Student: The target is a DUF4259 domain-containing protein from Actinomycetes: MGAWGSGPFENDGAGDLIASIGHGDFTFESAEWAFEDDYLEVDGGQIAVALLELVLIVRADRKRDPAVEELALDAFADALTSERLTWLIEMVERTIASTDSELFELWDEQGPEELAAWRIPVVDGLEDLRVLSV

The starting nanobody, numbered sequentially, is: QVQLVESGGGLVQAGGSLRLSCAASGRTDDIKAIGWFRQAPGKERDIVAAIKLSRGRTYYADSVKGRFTISRDNAKNTVYLQMNSLKPEDTAVYYCNALKSFIFGARSIDSWGQGTQVTVSS

Folding the sequences together gives this model.
């Protein structure tokens, strides 16, 4: 799955997102394209979880992960709208669902303890995001 | 490595059609999508359309939706951009490129081919 840990930035999908933001190329329209299929590929799931963490960093004073310490987030933060937060809630919900999520399936194959270690922090972050989206 | 060669550009009157080809050679097993980009004089290179290599899902920039169609012929290892109802503002050099990620942008791509010129006269 192109991952070296269960953290939000410990994977190839997050790496691609960070690079896109760092180059000034990121748009929410490009991210939305990753999620247009009914079956969510692992890269899409990784992007959704990474986006969740970035939103919490810029809107909820989440401590910056070392992986994004040098990343300029002003443009990303300025692009956040209520509609985009609502969209992200839905994409994270898809990512952690037991069906049609390749990322969930891959963590589930590791066993219930590894699945929980990945999933519980994402569920907690999703609740914080729901508070922000009102 | 994958190599991509654009062709099919030309001069066409407004309202006309052209089909661009992006012929791929080399190894394609590490790319997620192929995208078409365009650069008009004095402007930055912008995404036009993209197609996922897995299930063929497509993306279109708003400026071309309903007029352009991206498609793929796996047997020929070629991606096409059918451009209908062409307008003078579609005049640009068109490029194709490989995307290793579904997050895409021109500035994240480190190399480009020569492209193919499309000129739409009024």
């Amino acid at each position: 799955m192109g991952a070296w840990g269960s953290g939000p930035f410990e994977n190839d999908g997050a790496g691609d997102l960070i690079a896109s933001i760092g180059h000034g190329d990121f748009t929410f329209e490009s991210a939305e394209w990753a999620f247009e299929d009914d079956y969510l590929e692992v890269d899409g799931g990784q992007i959704a979880v990474a986006l969740l963490e970035l939103v919490l960093i810029v809107r909820a004073d989440r401590k910056r992960d070392p992986a994004v310490e040098e990343l300029a987030l002003d443009a990303f933060a300025d692009a956040l709208t209520s509609e985009r937060l609502t969209w992200l809630i839905e994409m994270v919900e898809r990512t952690i669902a037991s069906t049609d999520s390749e990322l969930f399936e891959l963590w589930d194959e590791q066993g219930p303890e590894e699945l929980a270690a990945w999933r519980i922090p994402v569920v907690d972050g999703l609740e914080d995001l729901r508070v922000l989206s009102v | 490595q994958v190599q991509l060669v654009e062709s099919g550009g030309g001069l066409v009157q407004a309202g006309g059609s052209l089909r661009l080809s992006c012929a791929a050679s080399g190894r394609t097993d590490d790319i997620k999508a192929i995208g078409w980009f365009r650069q008009a004089p004095g402007k930055e290179r912008d995404i036009v359309a993209a197609i996922k290599l897995s299930r063929g899902r497509t993306y279109y920039a708003d400026s071309v939706k309903g007029r352009f169609t991206i498609s793929r012929d796996n047997a020929k290892n070629t991606v096409y951009l059918q451009m209908n109802s062409l307008k003078p503002e579609d005049t640009a050099v068109y490029y194709c490129n490989a995307l290793k990620s579904f997050i895409f942008g021109a500035r994240s791509i480190d190399s480009w081919g020569q492209g193919t010129q499309v000129t739409v006269s009024s």

All structures and binding effects here are computed, not measured.

True or false: the binder's A50H variant is predicted to bind less tightly than the starting design.

Tutor: True, it is predicted to bind less tightly. A50, in CDR2, rests against target W33, and with histidine there is no reliable pose. The larger ring may crowd the tryptophan. The starting design remains the current lead.

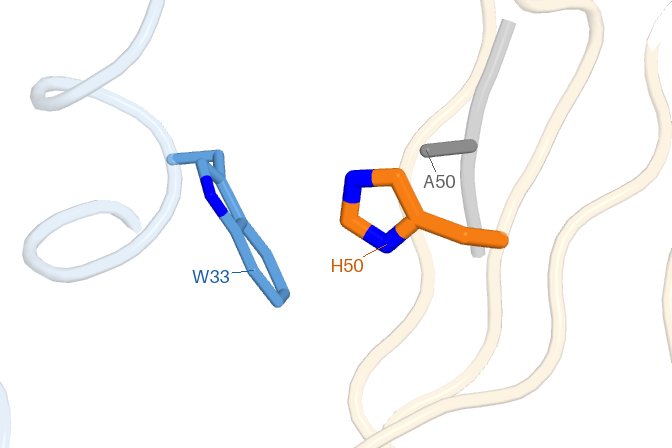
A50H beside target W33, with the old side chain gray, the new one orange and target residues blue. Here and below, any dashes link polar atoms that lie close in one sampled model; the text follows the consensus of the predictions, so the two can differ.

Student: Give me a call on K32N with S108Q: keep, cut, or indifferent?

Tutor: Cut; predicted binding worsens greatly. K32 in CDR1 forms a salt bridge with target D43, while S108 in CDR3 has no stable partner. The variant cannot be placed confidently. Losing the lysine's charge is a plausible cause, but the edits are not separated.

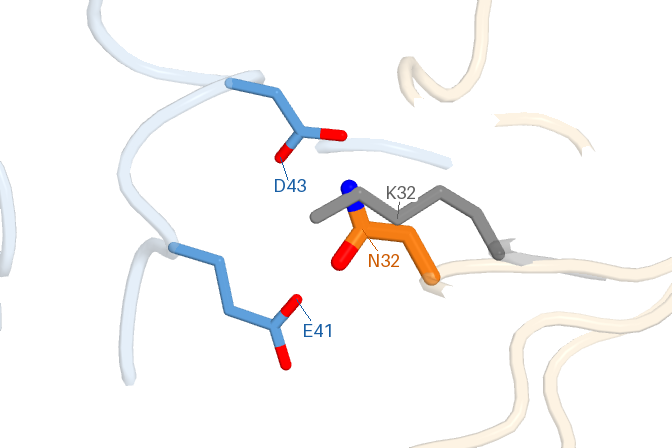
K32N with target E41 and D43.

Student: Classify the effect of K52W with T58L on modelled affinity: enhancing, neutral, or detrimental?

Tutor: Strongly detrimental. In CDR2, K52 lies against target W33 and pairs with target D37, while T58 hydrogen-bonds to that tryptophan through its backbone. The variant's pose is uncertain. Tryptophan at 52 adds bulk and removes charge, though either edit could be responsible.

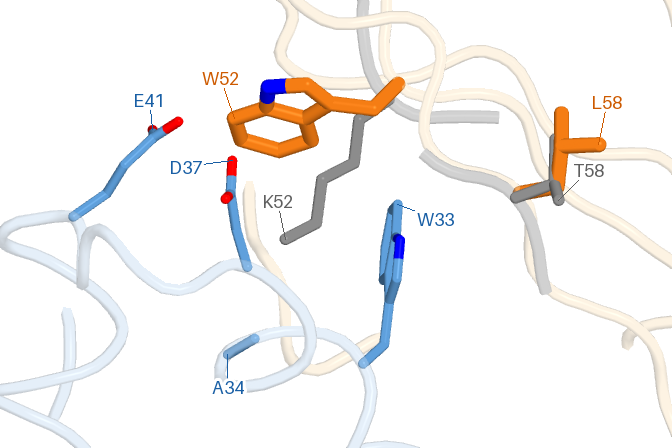
K52W and T58L with target W33, A34, D37 and E41.

Student: True or false: R107I is expected to bind less tightly than the current lead.

Tutor: True, weaker binding is expected. R107 in CDR3 has no consistent target contact here, and the variant has no dependable pose, so contacts do not explain the loss.

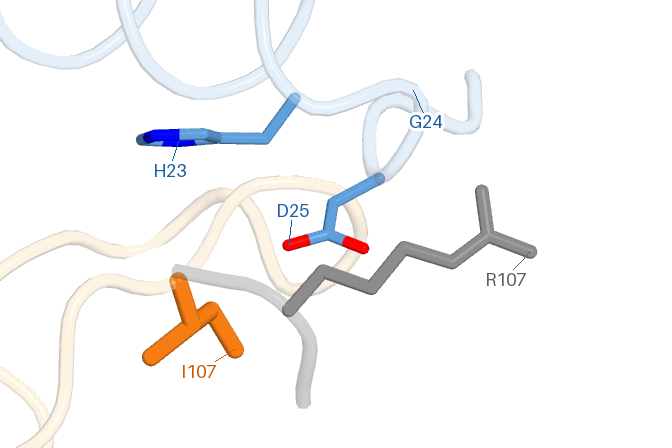
R107I laid onto the earlier design's pose, with target H23, G24 and D25.

Student: Keep, cut, or indifferent on K52L with R107K?

Tutor: Cut; computed binding worsens. Binder position 107 stays positive, but leucine at 52 cannot form the salt bridge to target D37. That may be the cost, although paired edits and an unresolved pose leave it open.

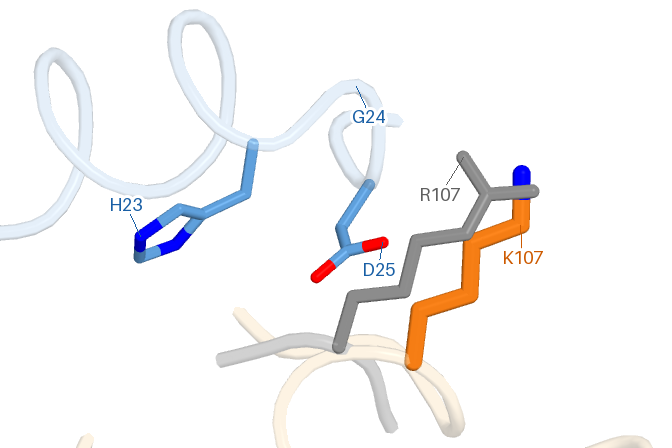
R107K with target H23, G24 and D25.

Student: Is K52Y alone enhancing, neutral, or detrimental?

Tutor: Detrimental to predicted affinity. No convincing pose emerges. Tyrosine could in principle lie against target W33, but it offers target D37 no positive charge, which suggests that packing alone is insufficient here.

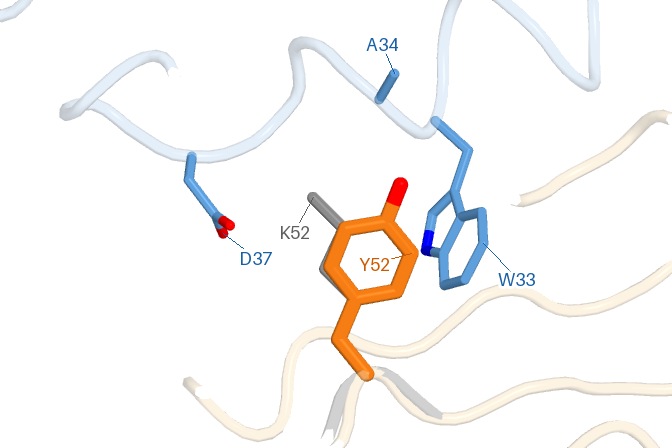
K52Y laid onto the earlier design's pose, with target W33, A34 and D37.

Student: True or false: R57T weakens predicted binding.

Tutor: False; it is predicted to bind more tightly and becomes the current lead. R57 in CDR2 forms salt bridges with target E36 and D37 and hydrogen-bonds to the E36 backbone. Threonine gives those up, staying against D37 and hydrogen-bonding to it, while binder F104 gains a backbone hydrogen bond to target S20. A short polar group seems to fit this acidic loop better than a long charged one.

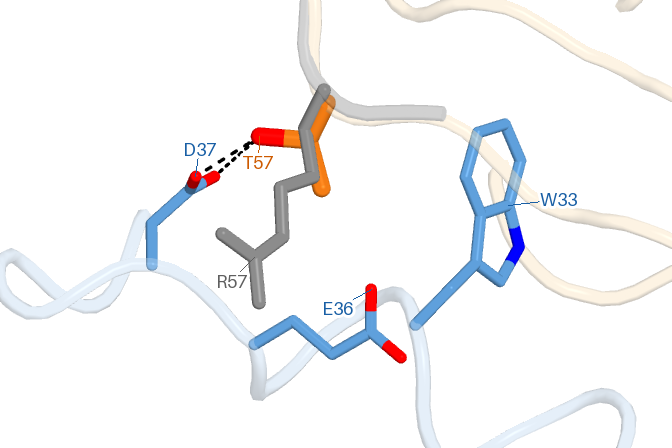
R57T with target W33, E36 and D37.

Student: What is your call on T57V with A106G?

Tutor: Cut; modelled binding worsens. Valine touches target E36 and D37 but lacks threonine's hydroxyl, and the hydrogen bond to D37 disappears, as does binder K52's salt bridge. In CDR3, A106 leans on target D16, whereas glycine only grazes target A19 and S20. New salt bridges from binder R55 to target D37 and binder R107 to target D12 apparently do not compensate. Either edit may contribute.

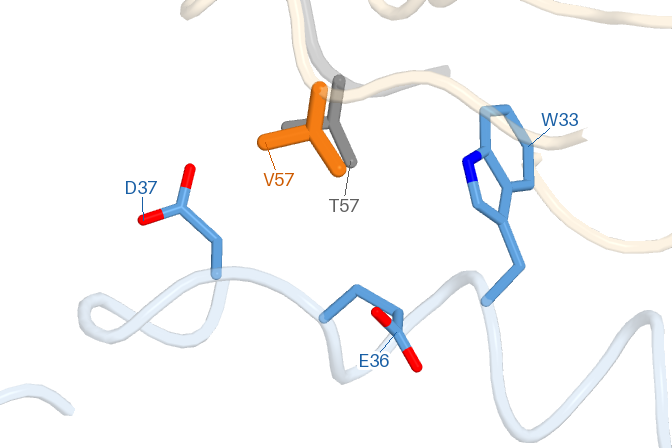
T57V with target W33, E36 and D37.

Student: How would you classify the effect of Y59K?

Tutor: Strongly enhancing for predicted affinity, so it joins R57T in the current lead. Y59 in CDR2 sits against target W33. Lysine preserves that contact and adds a salt bridge to target E36, plausibly because it combines a hydrocarbon stem with a charged tip. Binder L99 also meets target W33, and binder I103 trades target A31 for L17 and S30, although F104's bond to target S20 is lost.

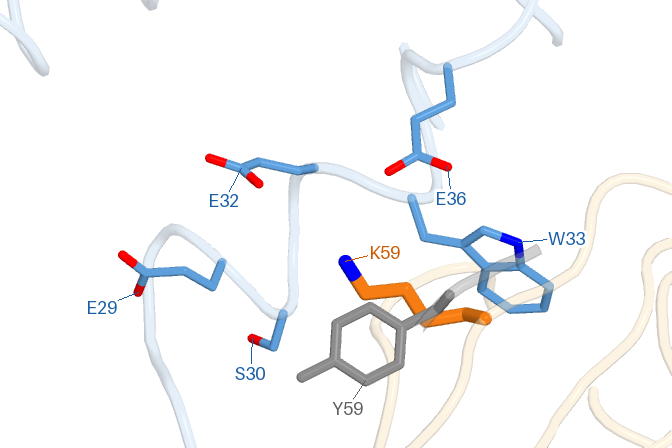
Y59K with target E29, S30, E32, W33 and E36.

Student: True or false: S101L with F102M gives looser computed binding than the current lead.

Tutor: True, far looser. In CDR3, position 101 touches target D16 with either side chain. F102, however, spans target W33, A34, E41 and D43, and methionine retains only A34. Binder T57 also loses its backbone bond to target W33, and binder R107 leaves target H23. Loss of the broad aromatic ring is the likelier cause, though it is not isolated.

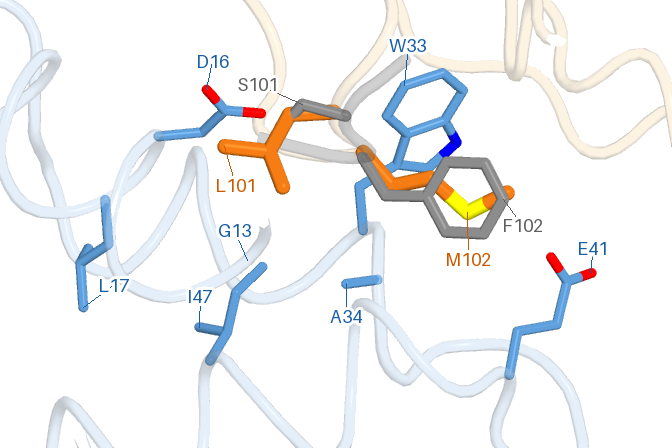
S101L and F102M with target residues including D16, W33, A34 and E41.

Student: Give me a call on I103R.

Tutor: Cut; expected binding falls sharply. I103 in CDR3 nestles against target D16, L17, S30 and I47. Arginine forms salt bridges with target D16 and D25 and touches S20 and S30, but abandons L17 and I47. That hydrophobic patch appears to matter more than the new charge pairs, even with added contacts from binder R107 and S108.

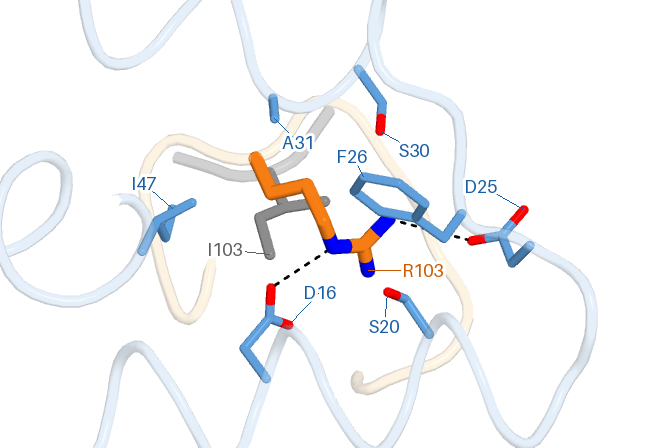
I103R with target residues including D16, S20, D25, S30 and I47.

Student: Enhancing, neutral, or detrimental for T57L?

Tutor: Detrimental to modelled affinity. Leucine rests on target W33 and E36 but loses threonine's hydrogen bonds to W33 and D37. As in the valine variant, binder K52 loses its salt bridge to target D37, so the hydroxyl may help organize this corner.

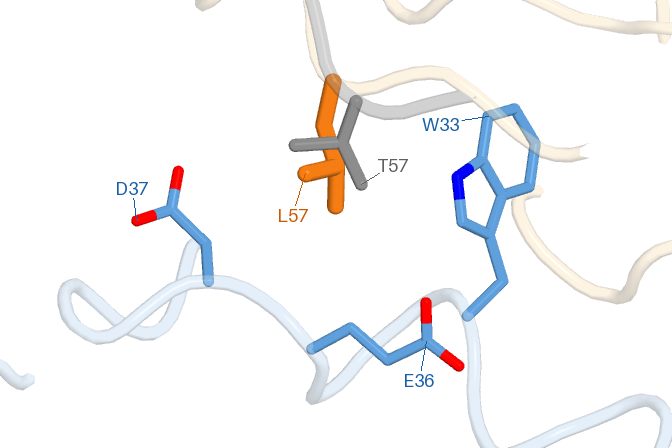
T57L with target W33, E36 and D37.

Student: True or false: G105D with S108G lowers predicted affinity.

Tutor: False; predicted binding tightens, and both CDR3 edits enter the current lead. G105 has no regular partner, whereas aspartate hydrogen-bonds to target S20 and touches target D25, despite their like charges. Position 108 makes no lasting contact either way. Binder R107 gains a salt bridge and a hydrogen bond with target D16, and binder I103 exchanges target S30 for S20. The loop may settle differently, but neither edit can take sole credit.

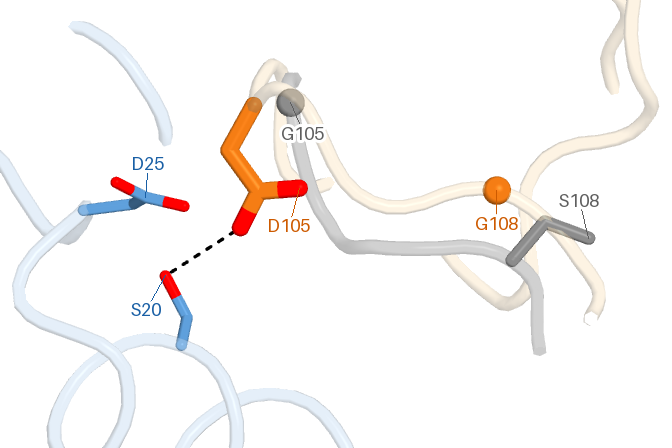
G105D and S108G with target S20 and D25.

Student: Keep, cut, or indifferent on A106V?

Tutor: Indifferent; computed binding is about flat, so the current lead retains alanine. A106 now has no persistent contact, and valine merely brushes target D25. Binder S101 and F102 gain contacts with target D43, while binder K32 and I103 lose some packing, perhaps an even trade.

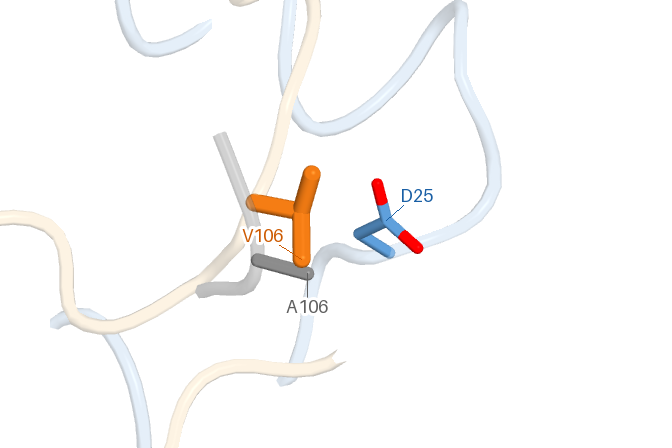
A106V with target D25.

Student: Classify the effect of K52E.

Tutor: Severely detrimental to predicted affinity. K52 lies along target W33, hydrogen-bonds to its backbone and pairs with target D37. Glutamate yields no trustworthy pose, and probably turns attraction to D37 into repulsion.

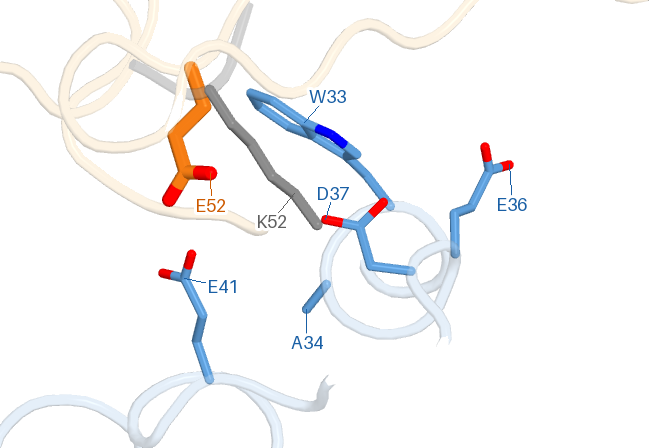
K52E with target W33, A34, E36, D37 and E41.

Student: Which design is best overall?

Tutor: The one carrying R57T, Y59K, G105D and S108G. It has a confidently modelled interface and is predicted to bind far better than the start: QVQLVESGGGLVQAGGSLRLSCAASGRTDDIKAIGWFRQAPGKERDIVAAIKLSRGTTKYADSVKGRFTISRDNAKNTVYLQMNSLKPEDTAVYYCNALKSFIFDARGIDSWGQGTQVTVSS

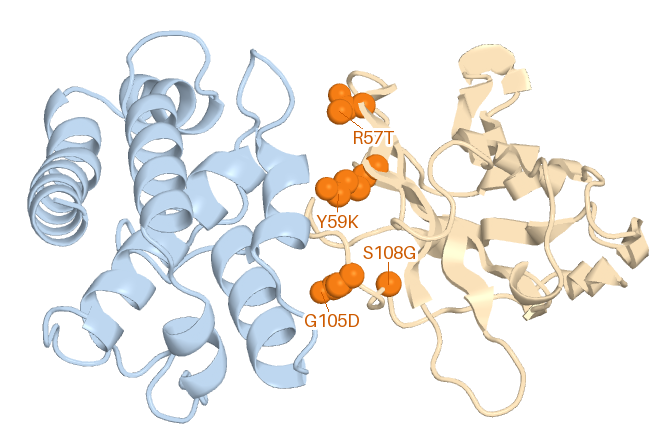
The whole final complex, with the target pale blue, the binder pale orange and side chains that differ from the start as orange spheres.

Student: What does this target want from a binder?

Tutor: The predictions favor close packing around target W33, supplied by binder A33, A50, K52, K59, L99 and F102, with positive charges facing the target's acids. Binder K32 pairs with target D43, K52 and R55 with target D37, and R107 with target D16. Lysine is preferred over tyrosine at 59, although its bridge to target E36 is absent from the final model.

On the binder, they also favor a small residue at 50, a short hydrogen-bonding one at 57, a hydrophobic one at 103 and probably an aromatic ring at 102. D105 and G108 are supported only as a pair. They argue against removing or reversing the charge at 52, putting hydrophobic side chains at 57 or 107, and trading the packing on target L17 and I47 for extra salt bridges.